Nanobody design against a Bacillota HipA N-terminal subdomain 1 domain-containing protein

A phenylalanine at the very end of the target chain marks this site, and the starting nanobody gathers tyrosine, tryptophan and arginine side chains around it. The target is a HipA N-terminal subdomain 1 domain-containing protein from Bacillota, and the sequence used may be a single domain of it. None of these binders has been made or assayed, so every structure and binding effect is a prediction.

Target sequence: MRIWAKAIKGGKIRKQFVYEKEGKVVYSQFFTYLSEICATLDVPTPVLLKTHIFNFAKFNHVNFLPRDFVESFPYDKLVLENIF

Starting nanobody: DVQLVESGGGLVQAGGSLRLSCAASGFTVSDSTMYWGRQAPGKGREWVSGIESGDGATAYASSVKGRFTISRDNAKNTLYLQMNNLKPEDTALYYCAKAKSEDTDDGIEPIKYYWGQGTQVTVSS

Modelled complex:
């Protein structure tokens, strides 16, 4: 599995990381993936909702907006793309 | 109509180099996120590299990082993959790809791909 994670501000990628693990996405572990990605990017981990997991699973893409963060998030969005 | 035509593949010795080209028509390469993928015999398609629309930020699979470089020439509307220090395990059919739909705030739209026909790269030991 590969996830291209991007923190975007002003239409520009400010931070990015390609998260790689062997095997397929295990959705019961999605918070673990998200936490490791955010730790690597040095950004807060957003609140993870079932709708975020559904969007990633169904559409290979999910956005986390500032409203999804308890802590201050100094970017416009965090994007996770499930790449092939 | 979106078209992607790969070229530049061939037979090369291990440690050699090749430059793949992807001629695009029906859209502007700098306006889309573009990808290279590859498919080895008997395996699924594997992502190799990507270049973002706009500022052109690049990303690589760990297996090719430091050896491969994705780039684009906006004047020629062409995507490139410079492959250096080639290994036998790089032997595959290489495809360029364009995302069919753009990112949205809620991520509701699926990411689908337009794919080229592919160009064969064969690395002999």
């Amino acid at each position: 599995m590969r996830i291209w994670a991007k923190a975007i501000k002003g239409g520009k990628i400010r931070k990015q990381f390609v998260y790689e693990k062997e095997g397929k996405v295990v959705y019961s572990q999605f918070f673990t993936y998200l936490s490791e990605i955010c730790a690597t990017l040095d950004v807060p981990t957003p609140v993870l909702l079932k709708t975020h997991i559904f969007n990633f699973a169904k559409f290979n893409h999910v956005n986390f907006l500032p409203r999804d963060f308890v802590e201050s998030f100094p970017y416009d969005k965090l994007v996770l793309e499930n790449i092939f | 109509d979106v078209q992607l035509v790969e070229s530049g593949g061939g037979l090369v010795q291990a440690g050699g180099s090749l430059r793949l080209s992807c001629a695009a028509s029906g859209f502007t390469v700098s306006d889309s996120t573009m990808y290279w993928g590859r498919q080895a015999p008997g395996k699924g398609r594997e992502w190799v590299s990507g270049i973002e629309s706009g500022d052109g930020a690049t990303a690589y699979a760990s297996s090719v990082k430091g050896r491969f470089t994705i780039s684009r020439d906006n004047a020629k509307n062409t995507l490139y993959l410079q492959m250096n220090n080639l290994k036998p395990e790089d032997t595959a059919l290489y495809y360029c790809a364009k995302a069919k739909s753009e990112d949205t705030d809620d991520g509701i739209e699926p990411i689908k791909y337009y794919w080229g026909q592919g160009t064969q790269v064969t690395v002999s030991s």

Numbering runs sequentially along each chain and follows no antibody scheme. Target residues are marked as such, and all others belong to the binder. The starting nanobody is the first running best.

The first design, Ile51Val/Asp103Gly, is predicted to bind about as well as the running best. In CDR2, Ile51 only grazes target Trp4, and the smaller valine does the same. Asp103 in CDR3 has no stable partner on the target, nor does the glycine. Tyr35 gains some packing against target Glu81, but the mutated positions seem to have little to lose in this background. Neither mutation is kept.

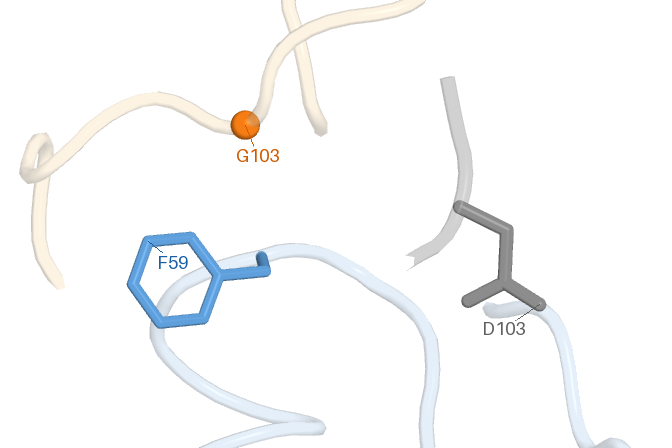
Asp103Gly near target Phe59, with the old binder laid onto the new pose, the old side chain in gray, the new residue in orange and the target in blue. Here and below, any dashes link polar atoms that lie close in one sampled model; the description keeps to bonds found in a majority of the models.

For Gly50Tyr, predicted binding to the target is lower. Gly50 in CDR2 lies just within reach of target Trp4, and the tyrosine variant cannot be placed reliably on the target. A plausible reading is that the chains come too close here to admit a large ring. Glycine stays.

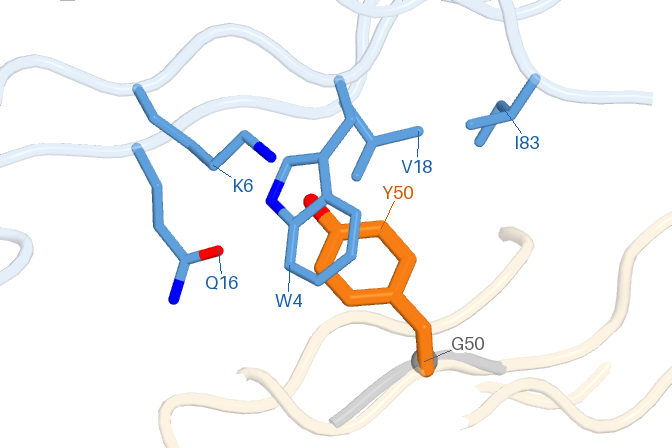
Gly50Tyr laid onto the earlier pose, among target Trp4, Lys6, Gln16, Val18 and Ile83.

Were the binder to take on Glu52Arg, the expected result would be a loss of binding. Glu52 in CDR2 rests against target Trp4 and Ile13 and forms a salt bridge with target Lys6, though it also sits near the like charge of target Glu81. The arginine variant has no dependable pose. A long, positive side chain beside target Lys6 may be the difficulty, and the mutation is dropped.

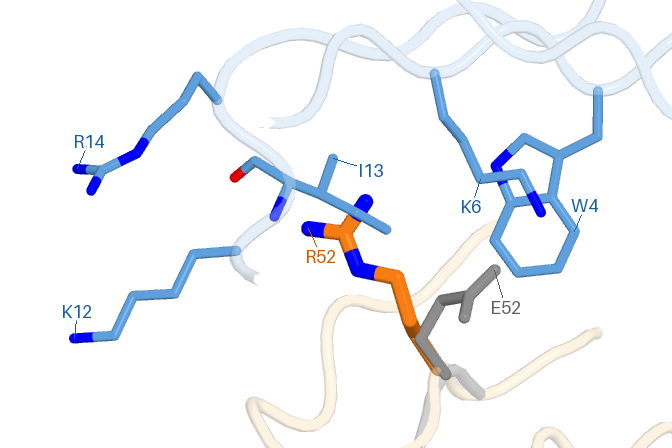
Glu52Arg laid onto the earlier pose, with target Trp4, Lys6, Lys12, Ile13 and Arg14.

The model's result for Gly50Arg/Asp105Met is impaired binding. Beforehand, Gly50 grazes target Trp4 and Asp105 in CDR3 brushes target Asn63 and Lys77. Afterward, the complex is too uncertain to read. Crowding at position 50 would agree with the tyrosine result, but removing an acid near a target lysine could also matter. Both mutations are discarded.

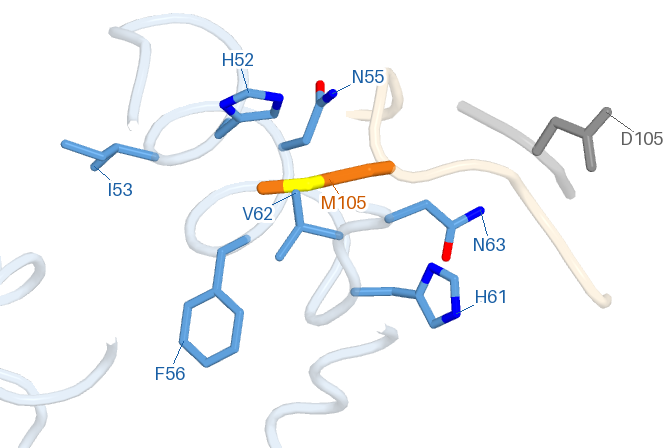
Asp105Met laid onto the earlier pose, near target Phe56, His61, Val62 and Asn63.

The computed affinity with Thr58Arg trails that of the running best. Thr58 in CDR2 hydrogen bonds through its backbone to target Gln16, and the variant yields no trustworthy pose. Arginine could in principle make the same backbone bond, so the contacts do not explain the loss. Threonine is retained.

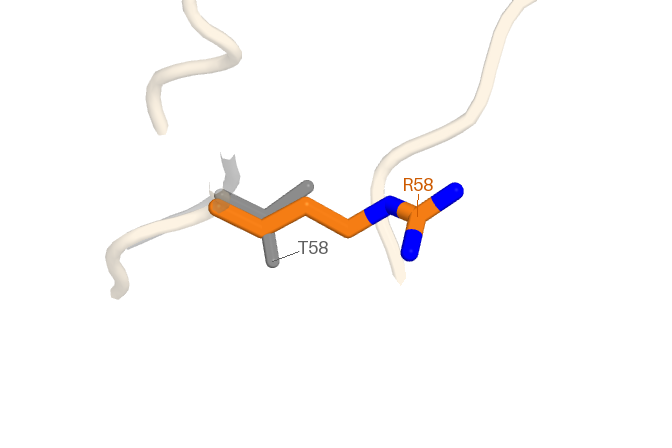
Thr58Arg, with no target residue close enough to be drawn.

Per the model, binding after Gly54Asn/Ala99Arg moves sharply upward. Neither original residue has a lasting contact with the target. Arg99 in CDR3 now forms a salt bridge with target Glu81, despite the nearby positive charge of target Lys6, while Asn54 in CDR2 lightly meets target Gly11. Elsewhere, Asp55 settles against target Lys12 and hydrogen bonds to the backbone of target Ile13, and Ala61 meets target Arg2. The salt bridge is an attractive explanation, but the two mutations arrive together and the gain belongs to the pair. This design becomes the running best.

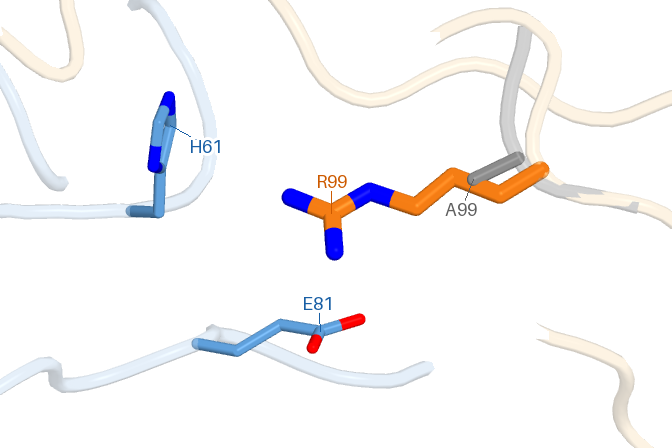
Ala99Arg with target His61 and Glu81.

With Tyr35Arg, the binder is predicted to be far looser than the running best. Tyr35 in CDR1 lies against target Trp4 and Phe84 and hydrogen bonds to target Glu81. Arginine might seem a good partner for that acid, yet no reliable complex emerges. It probably cannot stand in for a ring between aromatic neighbors, and the mutation is not kept.

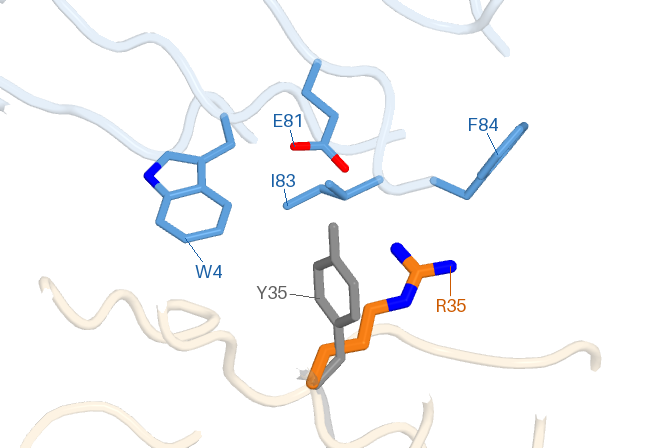
Tyr35Arg with target Trp4, Glu81, Ile83 and Phe84.

For Asp55Gln, modelled binding is steady. Glutamine at this CDR2 position keeps the packing against target Lys12 but loses the hydrogen bond to the backbone of target Ile13, and Ala57 also parts from that isoleucine. In exchange, Asn54 bonds to the backbone of target Gly11 and Asp103 forms a salt bridge with target Lys77. The gains and losses may cancel, and the running best is unchanged.

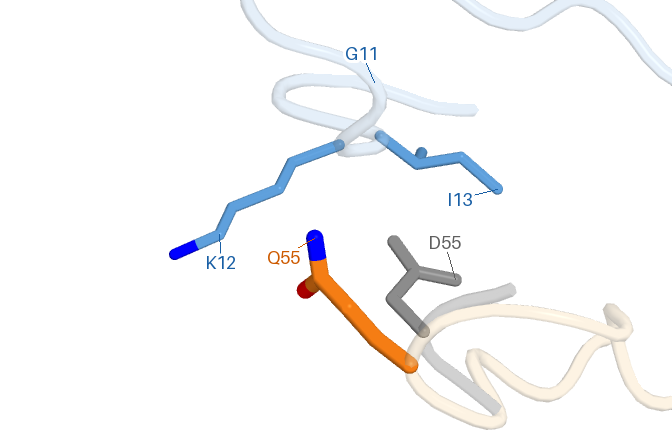
Asp55Gln beside target Gly11, Lys12 and Ile13.

Were the binder to adopt Tyr35Phe, the predicted result would be a large loss of binding. The ring still sits against target Trp4 and Phe84, but without the hydroxyl it cannot hydrogen bond to target Glu81. Trp47 also loses its contact with target Arg2, as does Asp55 with target Lys12. Since only the hydroxyl is removed, its bond to the acid appears important for seating the wider interface. Tyrosine stays.

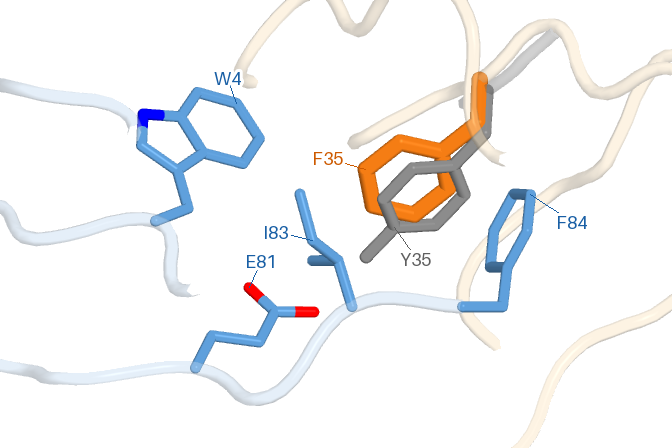
Tyr35Phe with target Trp4, Glu81, Ile83 and Phe84.

The model reports improved binding for Glu52Phe. Phenylalanine gives up the salt bridge and instead lies against target Trp4, Lys6, Ile8 and Ile13, while Ala61 loses touch with target Arg2. The ring probably suits this largely nonpolar patch, which includes the hydrocarbon stem of the lysine, and it also removes a negative charge from beside target Glu81. The mutation joins Gly54Asn/Ala99Arg in the running best.

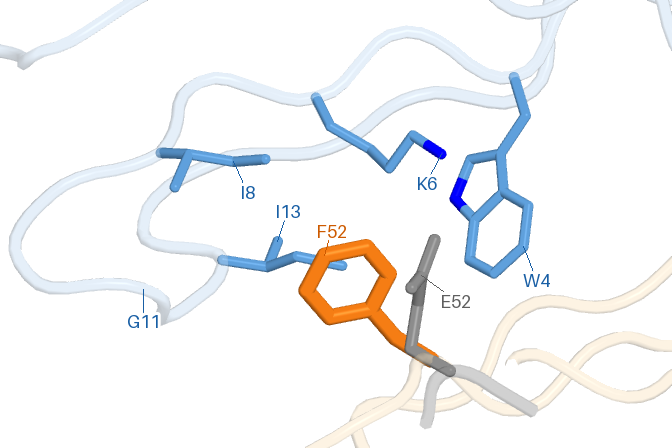
Glu52Phe among target Trp4, Lys6, Ile8, Gly11 and Ile13.

The predicted affinity with Glu109Arg roughly equals that of the running best. Both residues at this CDR3 position hydrogen bond to target His61 through the binder's backbone, which is presumably why reversing the side chain's charge matters so little. Glutamate is retained.

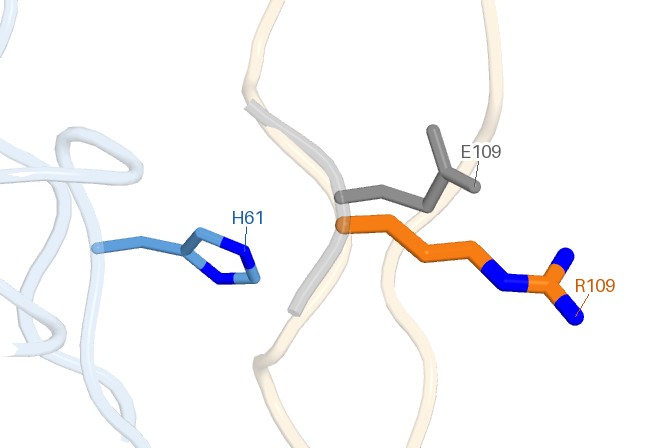
Glu109Arg beside target His61.

Per the model, binding after Tyr35Asp moves downward. Aspartate still touches target Phe84 but loses both the packing with target Trp4 and the hydrogen bond to target Glu81. Phe52 also comes away from target Trp4 and Ile8, although Ala61 regains target Arg2 and Arg99 is no longer close to target Lys6. A short acid seems unable to replace either the ring or its hydroxyl, and the mutation is dropped.

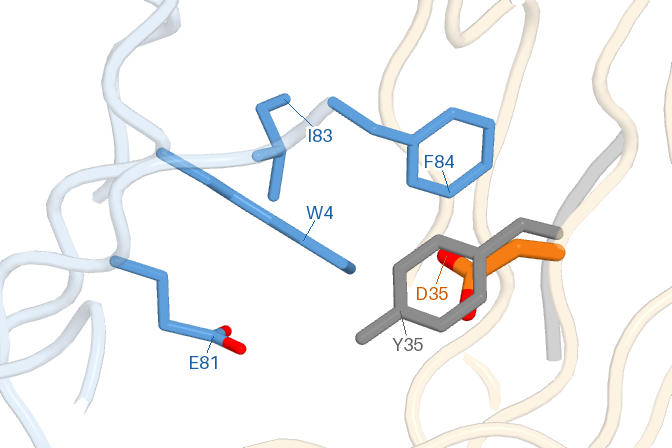
Tyr35Asp with target Trp4, Glu81, Ile83 and Phe84.

With Arg99Trp, the binder is expected to be much looser than the running best. The mutation removes the charge that pairs with target Glu81, and the variant finds no convincing position on the target. Loss of the salt bridge is a likely cause, perhaps compounded by the bulk of the indole. Arginine stays.

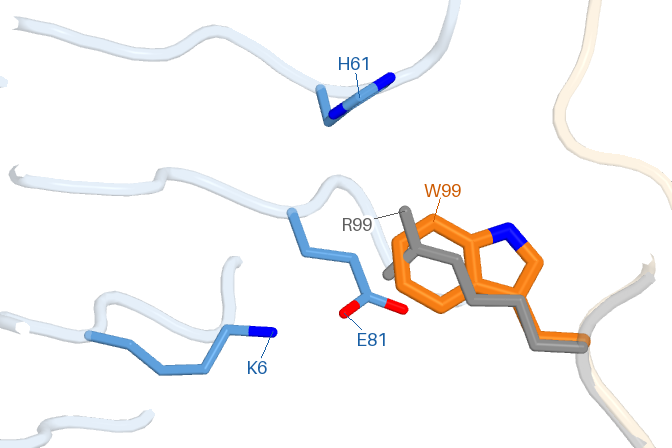
Arg99Trp laid onto the earlier pose, with target Lys6, His61 and Glu81.

For Tyr113Asp, computed binding is far lower. Tyr113 in CDR3 is part of the wall around target Phe84, and the variant's pose is too uncertain to interpret. Aspartate would remove an aromatic surface and bring negative charge toward target Glu81, either of which could be costly. The mutation is rejected.

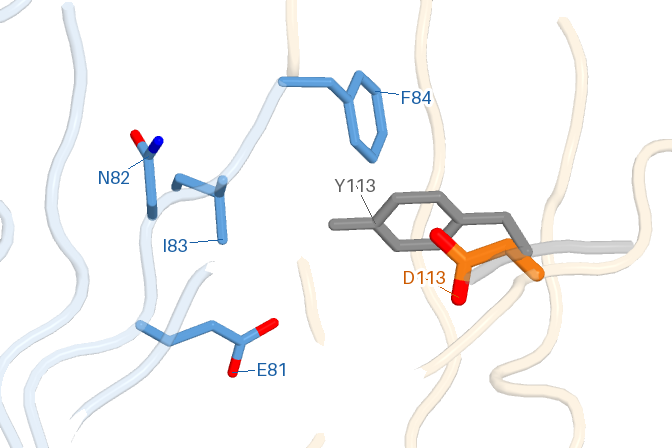
Tyr113Asp laid onto the earlier pose, with target Glu81, Asn82, Ile83 and Phe84.

Were the binder to take on Phe52Tyr/Asp55Thr, little change in binding would be expected. Tyr52 keeps the contacts with target Trp4, Lys6 and Ile13 but not target Ile8. Thr55 stays against target Lys12 without bonding to the backbone of target Ile13. Meanwhile Asp103 gains a salt bridge to target Lys6 and approaches the like charge of target Glu81. These shifts may balance, and neither mutation is carried forward.

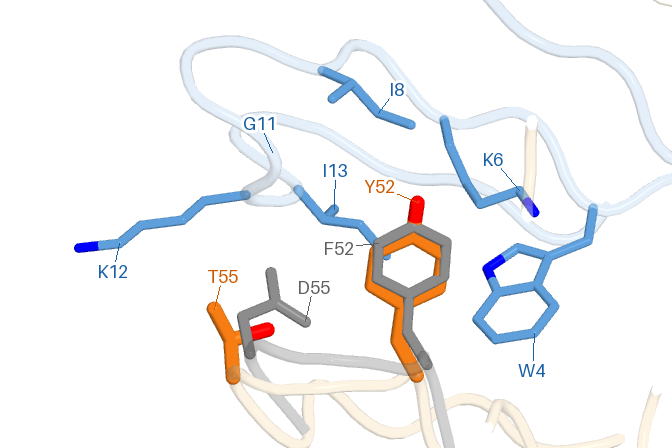
Phe52Tyr/Asp55Thr with target Trp4, Lys6, Ile8, Gly11, Lys12 and Ile13.

The model gives strongly impaired binding for Arg99Thr. Threonine makes no lasting contact with the target, so the salt bridge to target Glu81 disappears, and Phe52 slips off target Trp4. Escaping the like charge of target Lys6 does not appear to compensate. With a small and a large neutral replacement both faring poorly, the charge and reach of arginine look like the useful features, and it is kept.

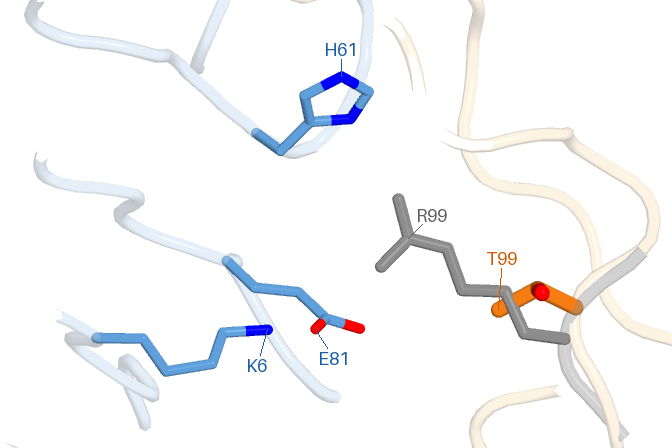
Arg99Thr with target Lys6, His61 and Glu81.

The affinity predicted for Ala59Tyr falls far behind that of the running best. Ala59 in CDR2 sits against target Trp4, and the tyrosine variant cannot be positioned with confidence. A space that suits a methyl group is probably too tight for a phenol ring. Alanine stays.

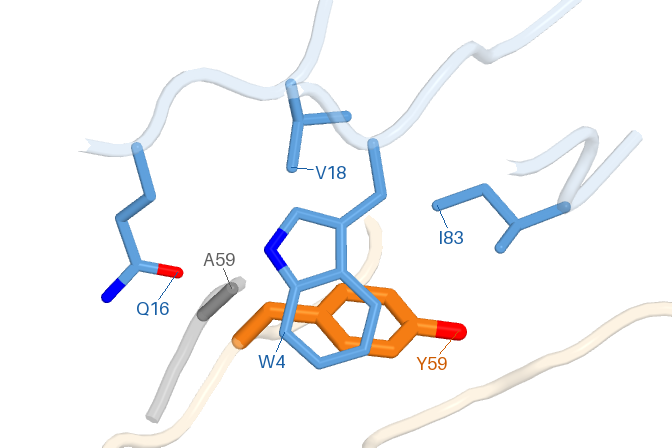
Ala59Tyr with target Trp4, Gln16, Val18 and Ile83.

Per the model, binding after Ile51Val alone moves neither up nor down to any clear degree. Valine skims target Trp4 just as isoleucine does, which suggests that the extra carbon adds little to the interface. The running best is unchanged.

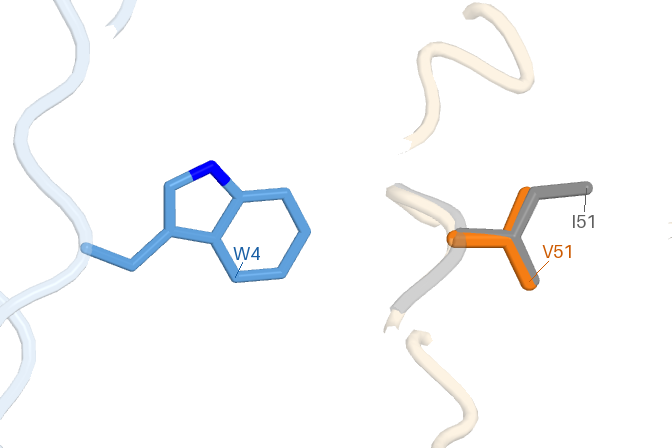
Ile51Val near target Trp4.

With Asp55Gln, now tried on the binder carrying Phe52, binding is predicted to be tighter than in the running best. Gln55 keeps both the contact with target Lys12 and the hydrogen bond to the backbone of target Ile13, and it adds packing against that isoleucine. Ala61 regains target Arg2, while Phe52 leaves target Trp4. The same mutation makes no clear difference alongside Glu52, where it loses the backbone bond. The two backgrounds differ only at position 52, so phenylalanine may help the longer glutamine settle against this stretch of the target. The mutation is kept.

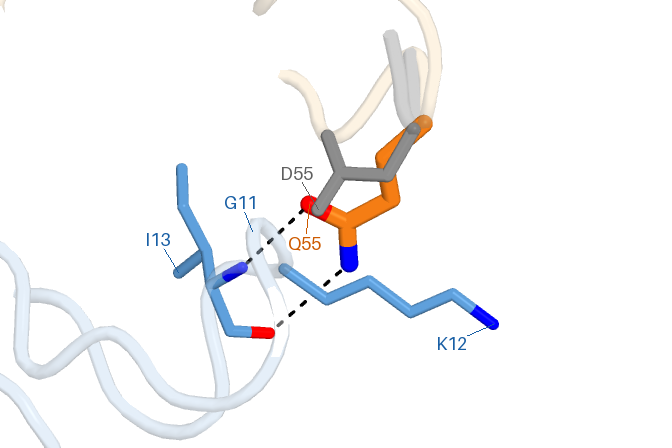
Asp55Gln with target Gly11, Lys12 and Ile13.

The best design overall is Glu52Phe/Gly54Asn/Asp55Gln/Ala99Arg. It is predicted to bind far better than the starting nanobody, and its interface is modelled with confidence.

Final sequence: DVQLVESGGGLVQAGGSLRLSCAASGFTVSDSTMYWGRQAPGKGREWVSGIFSNQGATAYASSVKGRFTISRDNAKNTLYLQMNNLKPEDTALYYCAKRKSEDTDDGIEPIKYYWGQGTQVTVSS

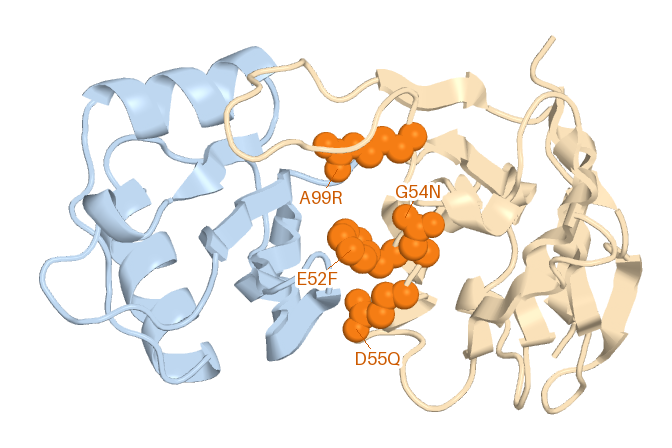
The whole final complex, with the target in pale blue, the binder in pale orange and the side chains that differ from the start as orange spheres.

The predictions favor a binder that encloses target Phe84 with Tyr35, Arg45, Trp47, Tyr113 and Trp115, and that offers target Glu81 both a hydroxyl from Tyr35 and a positive charge from Arg99. Near target Lys6 and Ile13, they favor an aromatic ring at position 52 and, once phenylalanine is there, glutamine at 55. Asn54 accompanies these, though its own contribution is not isolated.

The rest of the modelled interface is less explored. Framework Glu46 pairs with target Arg2, and Ser62 bonds to target Glu20. CDR3 makes backbone hydrogen bonds to target Phe59, His61 and Asn63, packs Ile108 and Pro110 against target Phe59, and presents Asp103 and Asp105 to target Lys77. Valine at 51 and arginine at 109 are tolerated without clear benefit.

The predictions disfavor bulky side chains at positions 50 and 59, where glycine and alanine lie close to target Trp4, and arginine at 52 or 58. They also weigh heavily against losing the hydroxyl of Tyr35, neutralizing Arg99 or exchanging the ring of Tyr113 for an acid.